The surface that this binder covered on its target, a nickel insertion protein from Micrococcales, ran from a set of strands across neighbouring helices. It was rich in arginine and lysine, with phenylalanine, proline and leucine forming a nonpolar patch among the charges.

Target sequence: MIPTRSFEEIEIDGQRIAVKVARDEAGEVRRAEPEFRDAARAAETPGRSQREVLEQAKAAARDLLG

Starting minibinder, 91 residues: MSEDDEYNEDVAEALESAMELNPGEFSEEDLEILEEAAEDEEEDPRELARRAYERLSKGLSKAPLIQILAALAFATGDEELWDAVDEVERQ

Here is the predicted structure of the unmutated complex.
């Protein structure tokens, strides 16, 4: 069975970041991966390192996991 | 479908995003290296990322190299790739 893919959004510092979400047949979120281009753009915010923002994006996306 | 297969897709998508953010910075050879790395479903994603980095670091300027490394580190979660990002940024 192929997991269903969809997109959801998270916010970091007011920046919207798309998250690729894969669900199993029961509808449970099995994977949630933020789009690199959105997270990288959010990381251009002054006062924040690129790594810090990208890691925050992955952590926020993990909160979507069932 | 295994999690390793999904990691390879995430690596491929991250690499594509880095290329889109740096138009004109990648040669045809660079694109072939990235496509080959993205299509190797049987290999550990961290080894794919390391091979891609080693091949590309010889030909890329600083900015696109940082983007490729960050994309690979982001997709894989590999601390050694994050260390490489830091080292390149210091140059």
């Amino acid at each position: 069975m192929i997991p269903t893919r969809s997109f959801e959004e998270i916010e970091i510092d007011g920046q919207r970041i798309a998250v690729k979400v894969a669900r199993d047949e029961a509808g449970e979120v099995r994977r949630a991966e933020p789009e690199f281009r959105d997270a990288a753009r959010a990381a251009e915010t002054p006062g924040r390192s690129q790594r810090e923002v990208l890691e925050q994006a992955k952590a926020a996306a993990r909160d979507l996991l069932g | 479908m295994s999690e390793d297969d999904e990691y390879n897709e995430d690596v491929a998508e991250a690499l594509e995003s880095a290329m889109e953010l740096n138009p004109g910075e990648f040669s045809e050879e660079d694109l072939e290296i990235l496509e080959e790395a993205a299509e190797d479903e049987e290999e550990d994603p961290r080894e794919l990322a390391r091979r891609a980095y080693e091949r590309l670091s010889k030909g890329l300027s600083k900015a696109p190299l940082i983007q490729i490394l960050a994309a690979l580190a982001f997709a894989t979660g590999d601390e050694e790739l994050w260390d490489a990002v830091d080292e390149v940024e210091r140059q």

All structures, and every verdict on whether binding rose, fell or held, were computed rather than measured.

At the start, acidic residues on binder helix 1 paired with the target's Arg5, Lys20, Arg31 and Arg37. Helix 4 laid Phe74 against target Pro34, Phe36, Leu54 and Lys58, while helix 5 faced target Arg51. Each step was made on the current lead, the best design up to that point.

The first step, M1Q with I66L, scored above the starting design and became the current lead. On helix 4, Leu66 rested against target Gln50, which isoleucine had only grazed, while Gln1 just brushed target Pro3. Binder Asp83 also gained a salt bridge to target Arg51, and binder Glu89 a hydrogen bond to the target's Gln50 backbone. Leucine's different branching may have let this region settle closer.

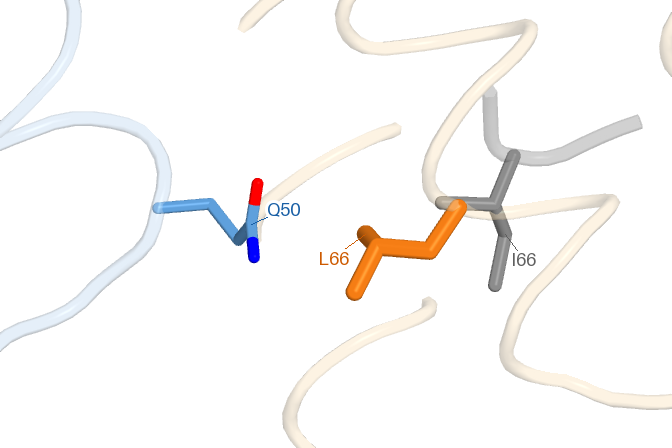
I66L beside target Gln50, with the old side chain gray, the new one orange and the target blue. Each close-up shows one of several predicted models, with close polar atoms joined by dashes; the discussion ignores those that don't recur across predictions.

With A14L, L21A and F74S, computed binding went down sharply. The original side chains had covered target Phe36, Arg37 and the nonpolar patch, respectively, and the variant could not be placed reliably. Trading a large ring for a small polar serine was a plausible cause, though the mutations were not separated.

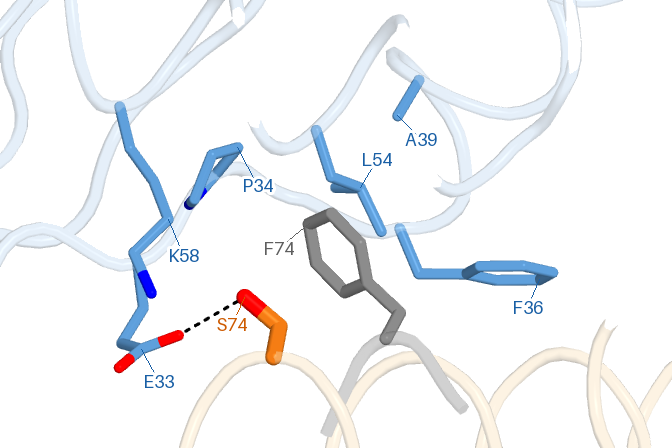
F74S with target Pro34, Phe36, Leu54 and Lys58.

S17A alone scored level with the current lead and was not kept. Serine and alanine both lightly touched target Phe36 and Arg37 from helix 1, suggesting that the hydroxyl added little.

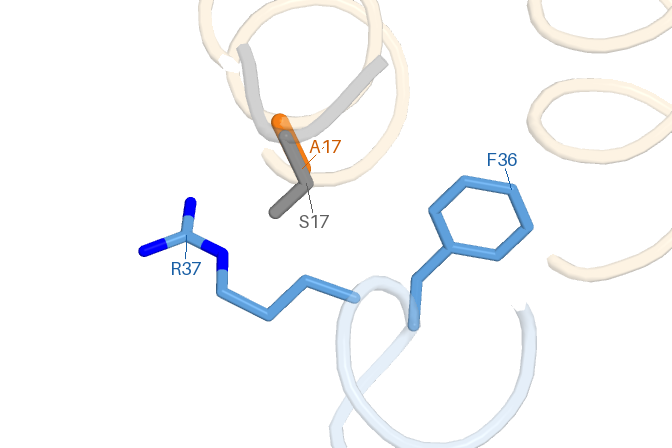
S17A beside target Phe36 and Arg37.

W82D made a far poorer predicted binder. On helix 5, Trp82 had lain across target Arg51, Leu54 and Glu55, and with aspartate no dependable arrangement of the complex emerged. This particular design apparently relied on the broad indole ring.

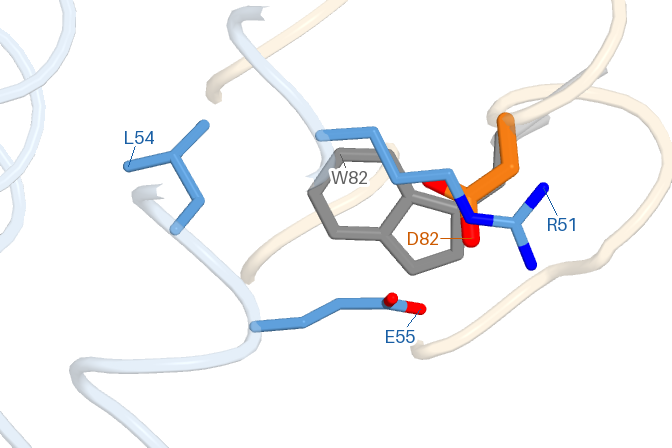
W82D laid onto the earlier design's pose, near target Arg51, Leu54 and Glu55.

Computed binding went up when S17A returned with L48I and V85L, and all three were carried forward. Val85 on helix 5 had scarcely reached target Gln50, whereas the longer leucine lay against target Arg51, whose methylene groups offer nonpolar surface. Ala17 kept the same light contacts and Ile48 on helix 3 had no steady ones, so Leu85 was the likeliest contributor, although untested alone.

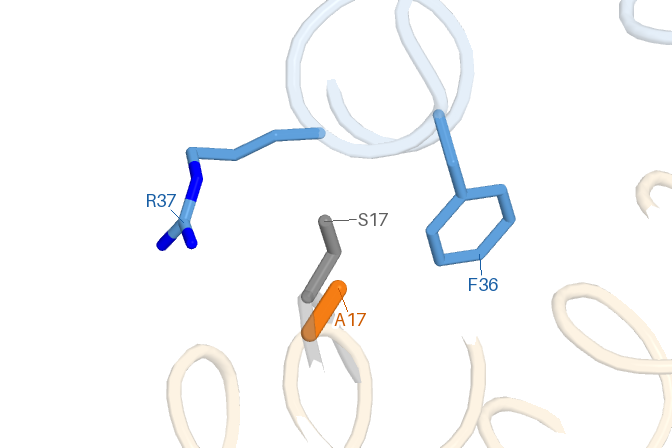
S17A with target Phe36 and Arg37.

The combination of L21W, Q67V and E89N scored far below the current lead. Trp21 spread along the target helix from Arg37 to Glu44 but left Phe36, which binder Val67 now pressed against. The shorter Asn89 lost glutamate's hydrogen bond to the backbone of target Gln50. That loss may have outweighed the added packing.

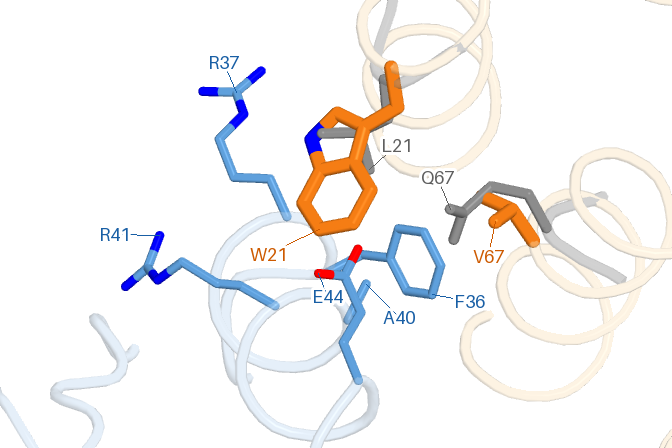
L21W and Q67V with target Phe36, Arg37, Ala40, Arg41 and Glu44.

E9A, A17P and F74W gave a poorer predicted binder. Position 9 had no steady target contact before or after, and Pro17 met target Arg37, though proline tends to distort a helix. Trp74 covered the same patch as phenylalanine but lost the backbone hydrogen bond to target Lys58, and the binder shifted, perhaps to accommodate the larger ring.

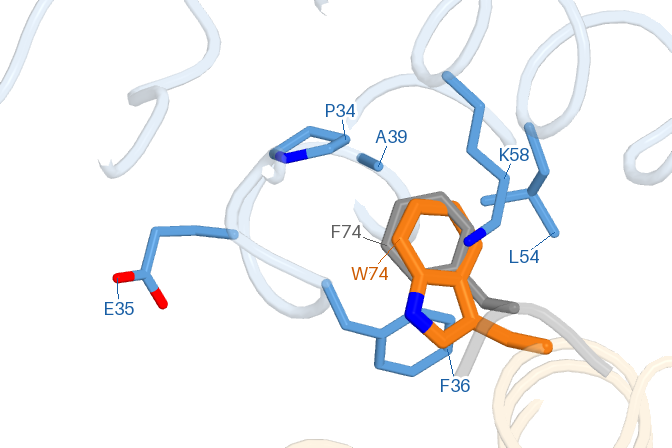
F74W among target Pro34, Phe36, Leu54 and Lys58.

P45S left computed binding essentially unchanged and was not adopted. Neither proline nor serine engaged the target from this position on helix 3.

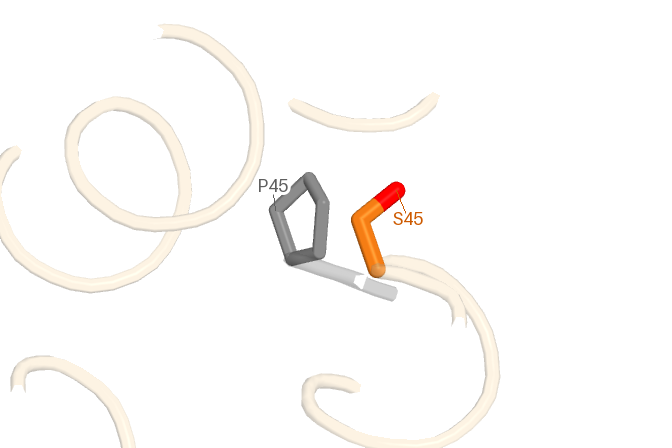
P45S, with no target residue near enough to draw.

The next step, A17V, L21F and Q67Y, scored about even with the current lead, which stayed in place. Val17 fitted more closely against target Phe36 and Arg37, Phe21 exchanged target Phe36 for Ala40, and Tyr67 formed a hydrogen bond to target Glu44. Larger side chains here thus made new contacts without a net predicted benefit.

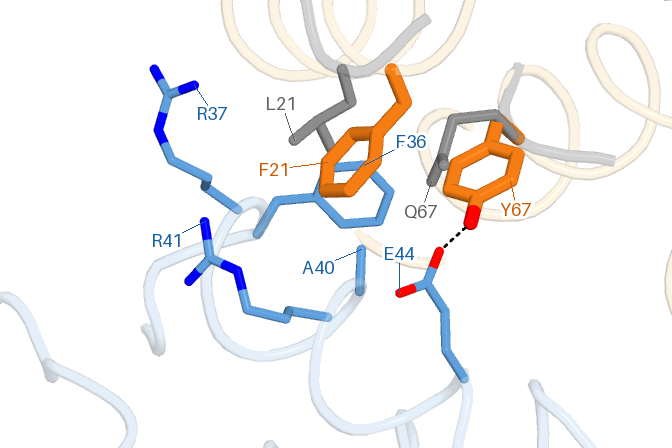
L21F and Q67Y near target Phe36, Arg37, Ala40 and Glu44.

V11L produced a better predicted binder, which became the current lead. Neither side chain made steady contact with the target, yet nearby on helix 1, Glu9 gained a salt bridge to target Arg5 and Asp10 one to target Lys20. Leucine favors helices more than valine does, and it may have steadied or repositioned this acidic face.

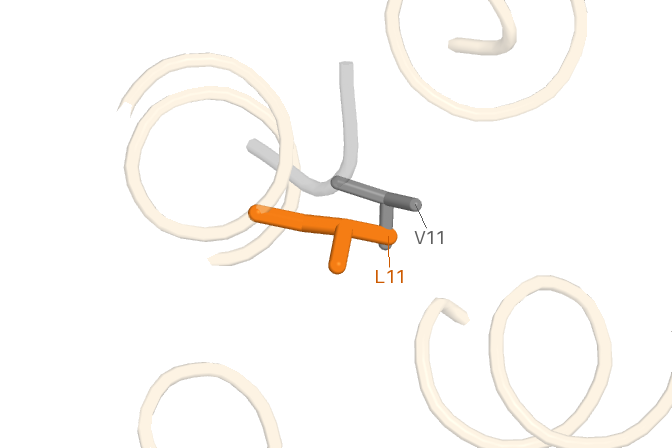
V11L, with no target residue close enough to show.

Computed binding went down steeply with E9D, E79R and E89Q. The shorter Asp9 no longer reached target Arg5, and Arg79 replaced a salt bridge partner of target Arg51 with a positive charge. Gln89 lost the hydrogen bond to the target's Gln50 backbone. Each mutation removed a polar link, so the cost may have been shared.

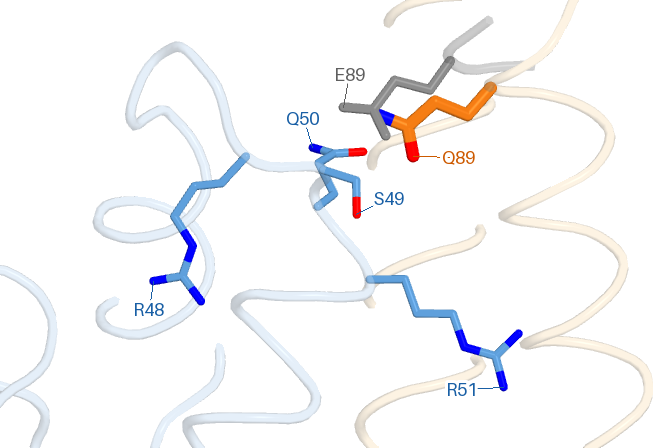
E89Q near target Ser49, Gln50 and Arg51.

D10E, A71L and L85Q together scored far below the current lead. Glu10 kept its charge but lost the salt bridges to target Lys20 and Arg31, lying instead against the like-charged Glu33 and against Phe36. The bulkier Leu71 met target Ala40 in place of Phe36, and Gln85 traded packing against target Arg51 for a hydrogen bond to Gln50. Side-chain length seemed to matter even when charge was conserved.

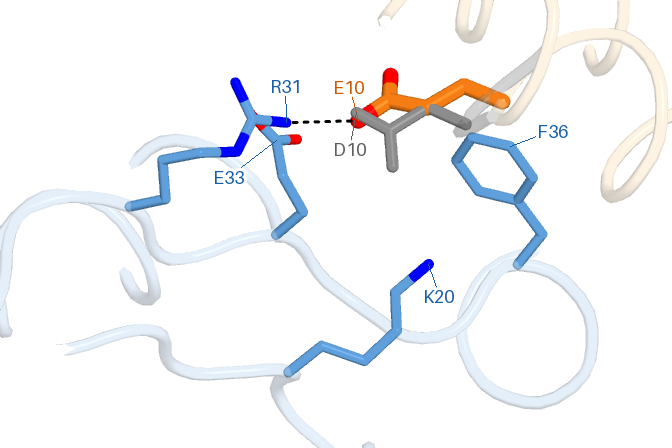
D10E with target Lys20, Arg31, Glu33 and Phe36.

A17R, L85Y and E89R yielded a much poorer predicted binder. The replaced residues had touched target Arg37, Arg51 and the Ser49–Gln50 segment, respectively, and the variant's placement was too uncertain to interpret. Adding arginines opposite an already basic surface could well have caused repulsion.

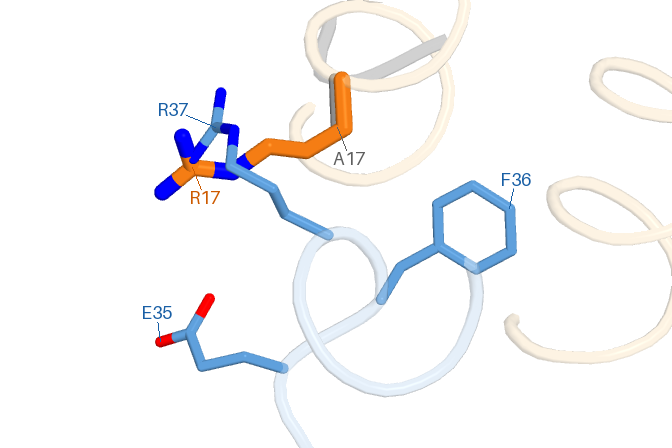
A17R laid onto the earlier design's pose, near target Glu35, Phe36 and Arg37.

After L66S, A71W and F74S, computed binding went down a long way. Ser66 formed a hydrogen bond to target Gln50, and Trp71 stayed on target Phe36. Ser74 hydrogen-bonded to target Lys58 but gave up all the ring's packing, and the binder moved. New polar contacts apparently could not replace burial of the nonpolar patch.

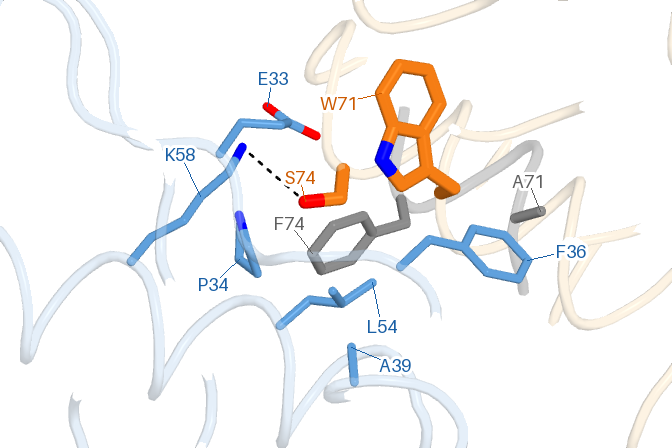
F74S and A71W with target Pro34, Phe36, Leu54 and Lys58.

A18S with E20Q scored below the current lead. On helix 1, Ser18 gained only a glancing contact with target Phe36, while Gln20 made a hydrogen bond to target Arg37 where glutamate had made a salt bridge. Since glutamine is similar in size, the missing charge was a reasonable explanation.

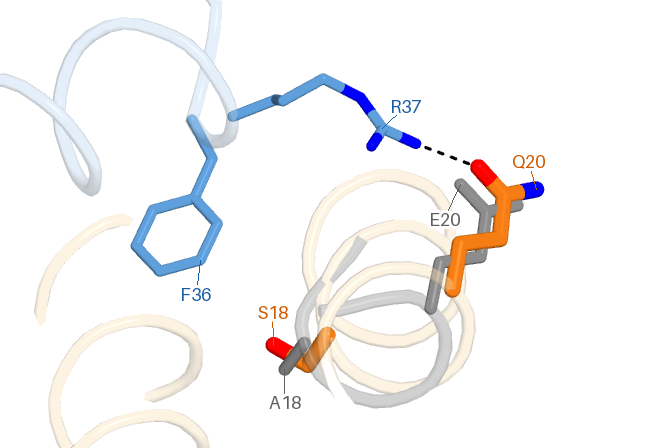
E20Q and A18S beside target Phe36 and Arg37.

The variant with E6Y, A14G and F74W was a poorer predicted binder. Tyr6 lay against target Arg31 as glutamate had, but Gly14, lacking alanine's methyl group, hardly reached target Phe36. Trp74 again lost the backbone hydrogen bond to target Lys58. Either loss, or glycine's loosening of helix 1, could have contributed.

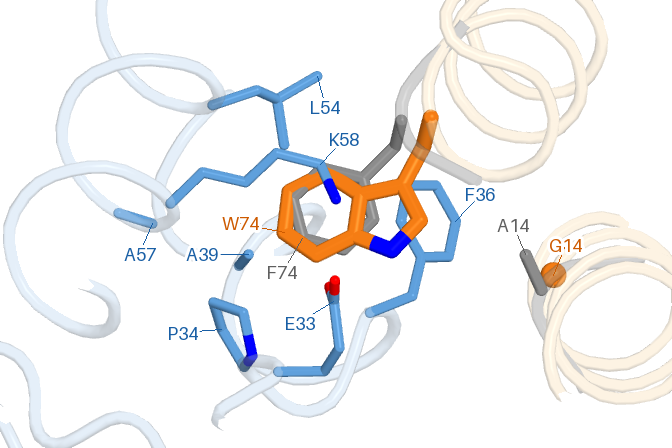
F74W and A14G near target Pro34, Phe36, Leu54 and Lys58.

E20R, A71S and F74K sent computed binding far down. No trustworthy bound structure was obtained, but the mutations reversed the charge facing target Arg37 and put polar side chains where alanine and phenylalanine had covered target Phe36. Both changes in chemistry probably suited this surface poorly.

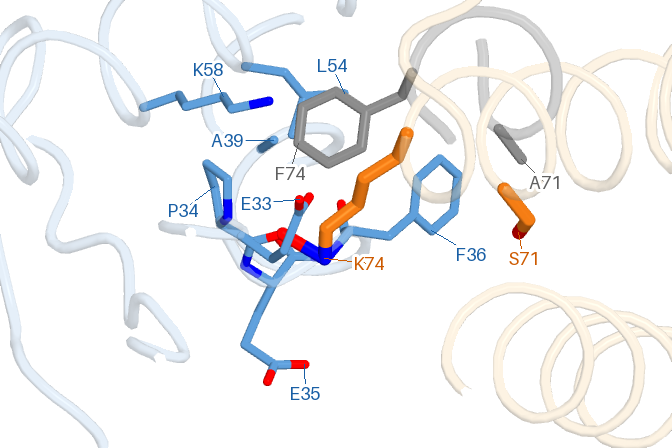
F74K and A71S with target Pro34, Phe36, Leu54 and Lys58.

L15I, I33V and W82D scored above the current lead and were kept. Positions 15 and 33, on helices 1 and 2, had no steady target contact before or after. Asp82 only skimmed target Arg51, giving up tryptophan's packing, and binder Asp83 and Leu85 also lost their hold on that arginine. Meanwhile helix 1 gained a salt bridge from Glu3 to target Arg30, Glu6 moved its packing to target Arg5, and Tyr7 settled against target Arg31.

W82D alone had been very costly in an earlier design. A better engaged helix 1 may have made the tryptophan dispensable, but the contacts did not fully explain the reversal.

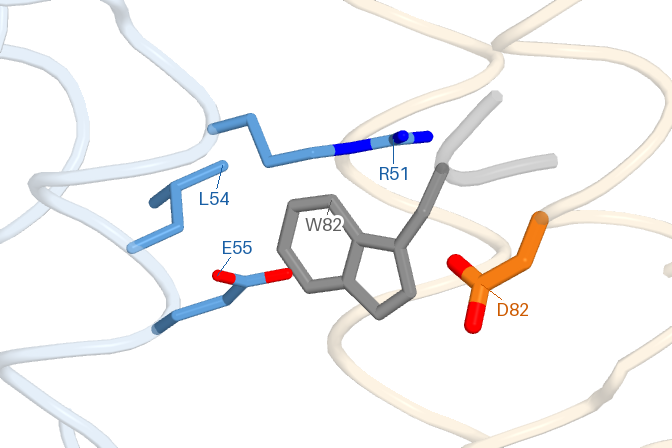
W82D beside target Arg51, Leu54 and Glu55.

That design was the best overall and a far better predicted binder than the start, with a confidently modelled interface. It carried M1Q, V11L, L15I, S17A, I33V, L48I, I66L, W82D and V85L.

Final sequence: QSEDDEYNEDLAEAIEAAMELNPGEFSEEDLEVLEEAAEDEEEDPREIARRAYERLSKGLSKAPLLQILAALAFATGDEELDDALDEVERQ

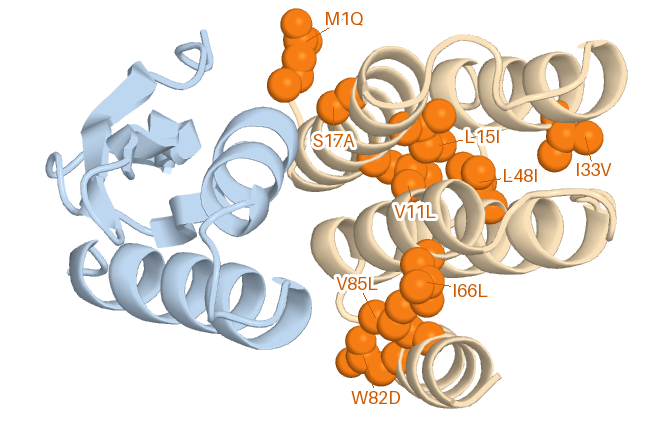
The final complex, with the target pale blue, the binder pale orange and the side chains that differ from the start as orange spheres.

For this target, the predictions favored a fitted nonpolar centre flanked by acidic residues. Binder Phe74 covered target Pro34, Phe36, Leu54 and Lys58 while keeping a backbone hydrogen bond to that lysine, and the binder's small Ala14, Ala70 and Ala71 fitted around target Phe36. Along helix 1, Glu3, Glu6, Glu9, Asp10, Glu13 and Glu20 met the target's Arg5, Lys20, Arg30, Arg31 and Arg37, with leucine preferred to valine behind them at binder position 11. Helix 5 ended up offering Asp86 to target Arg51, and its need for a large ring at position 82 depended on the rest of the design.

The predictions disfavored designs that put serine, lysine or tryptophan in place of binder Phe74, replaced the alanines at 14 or 71, resized or neutralized the interacting acids, or added arginine opposite the basic surface. Those mutations all came in groups, so their individual costs remained uncertain.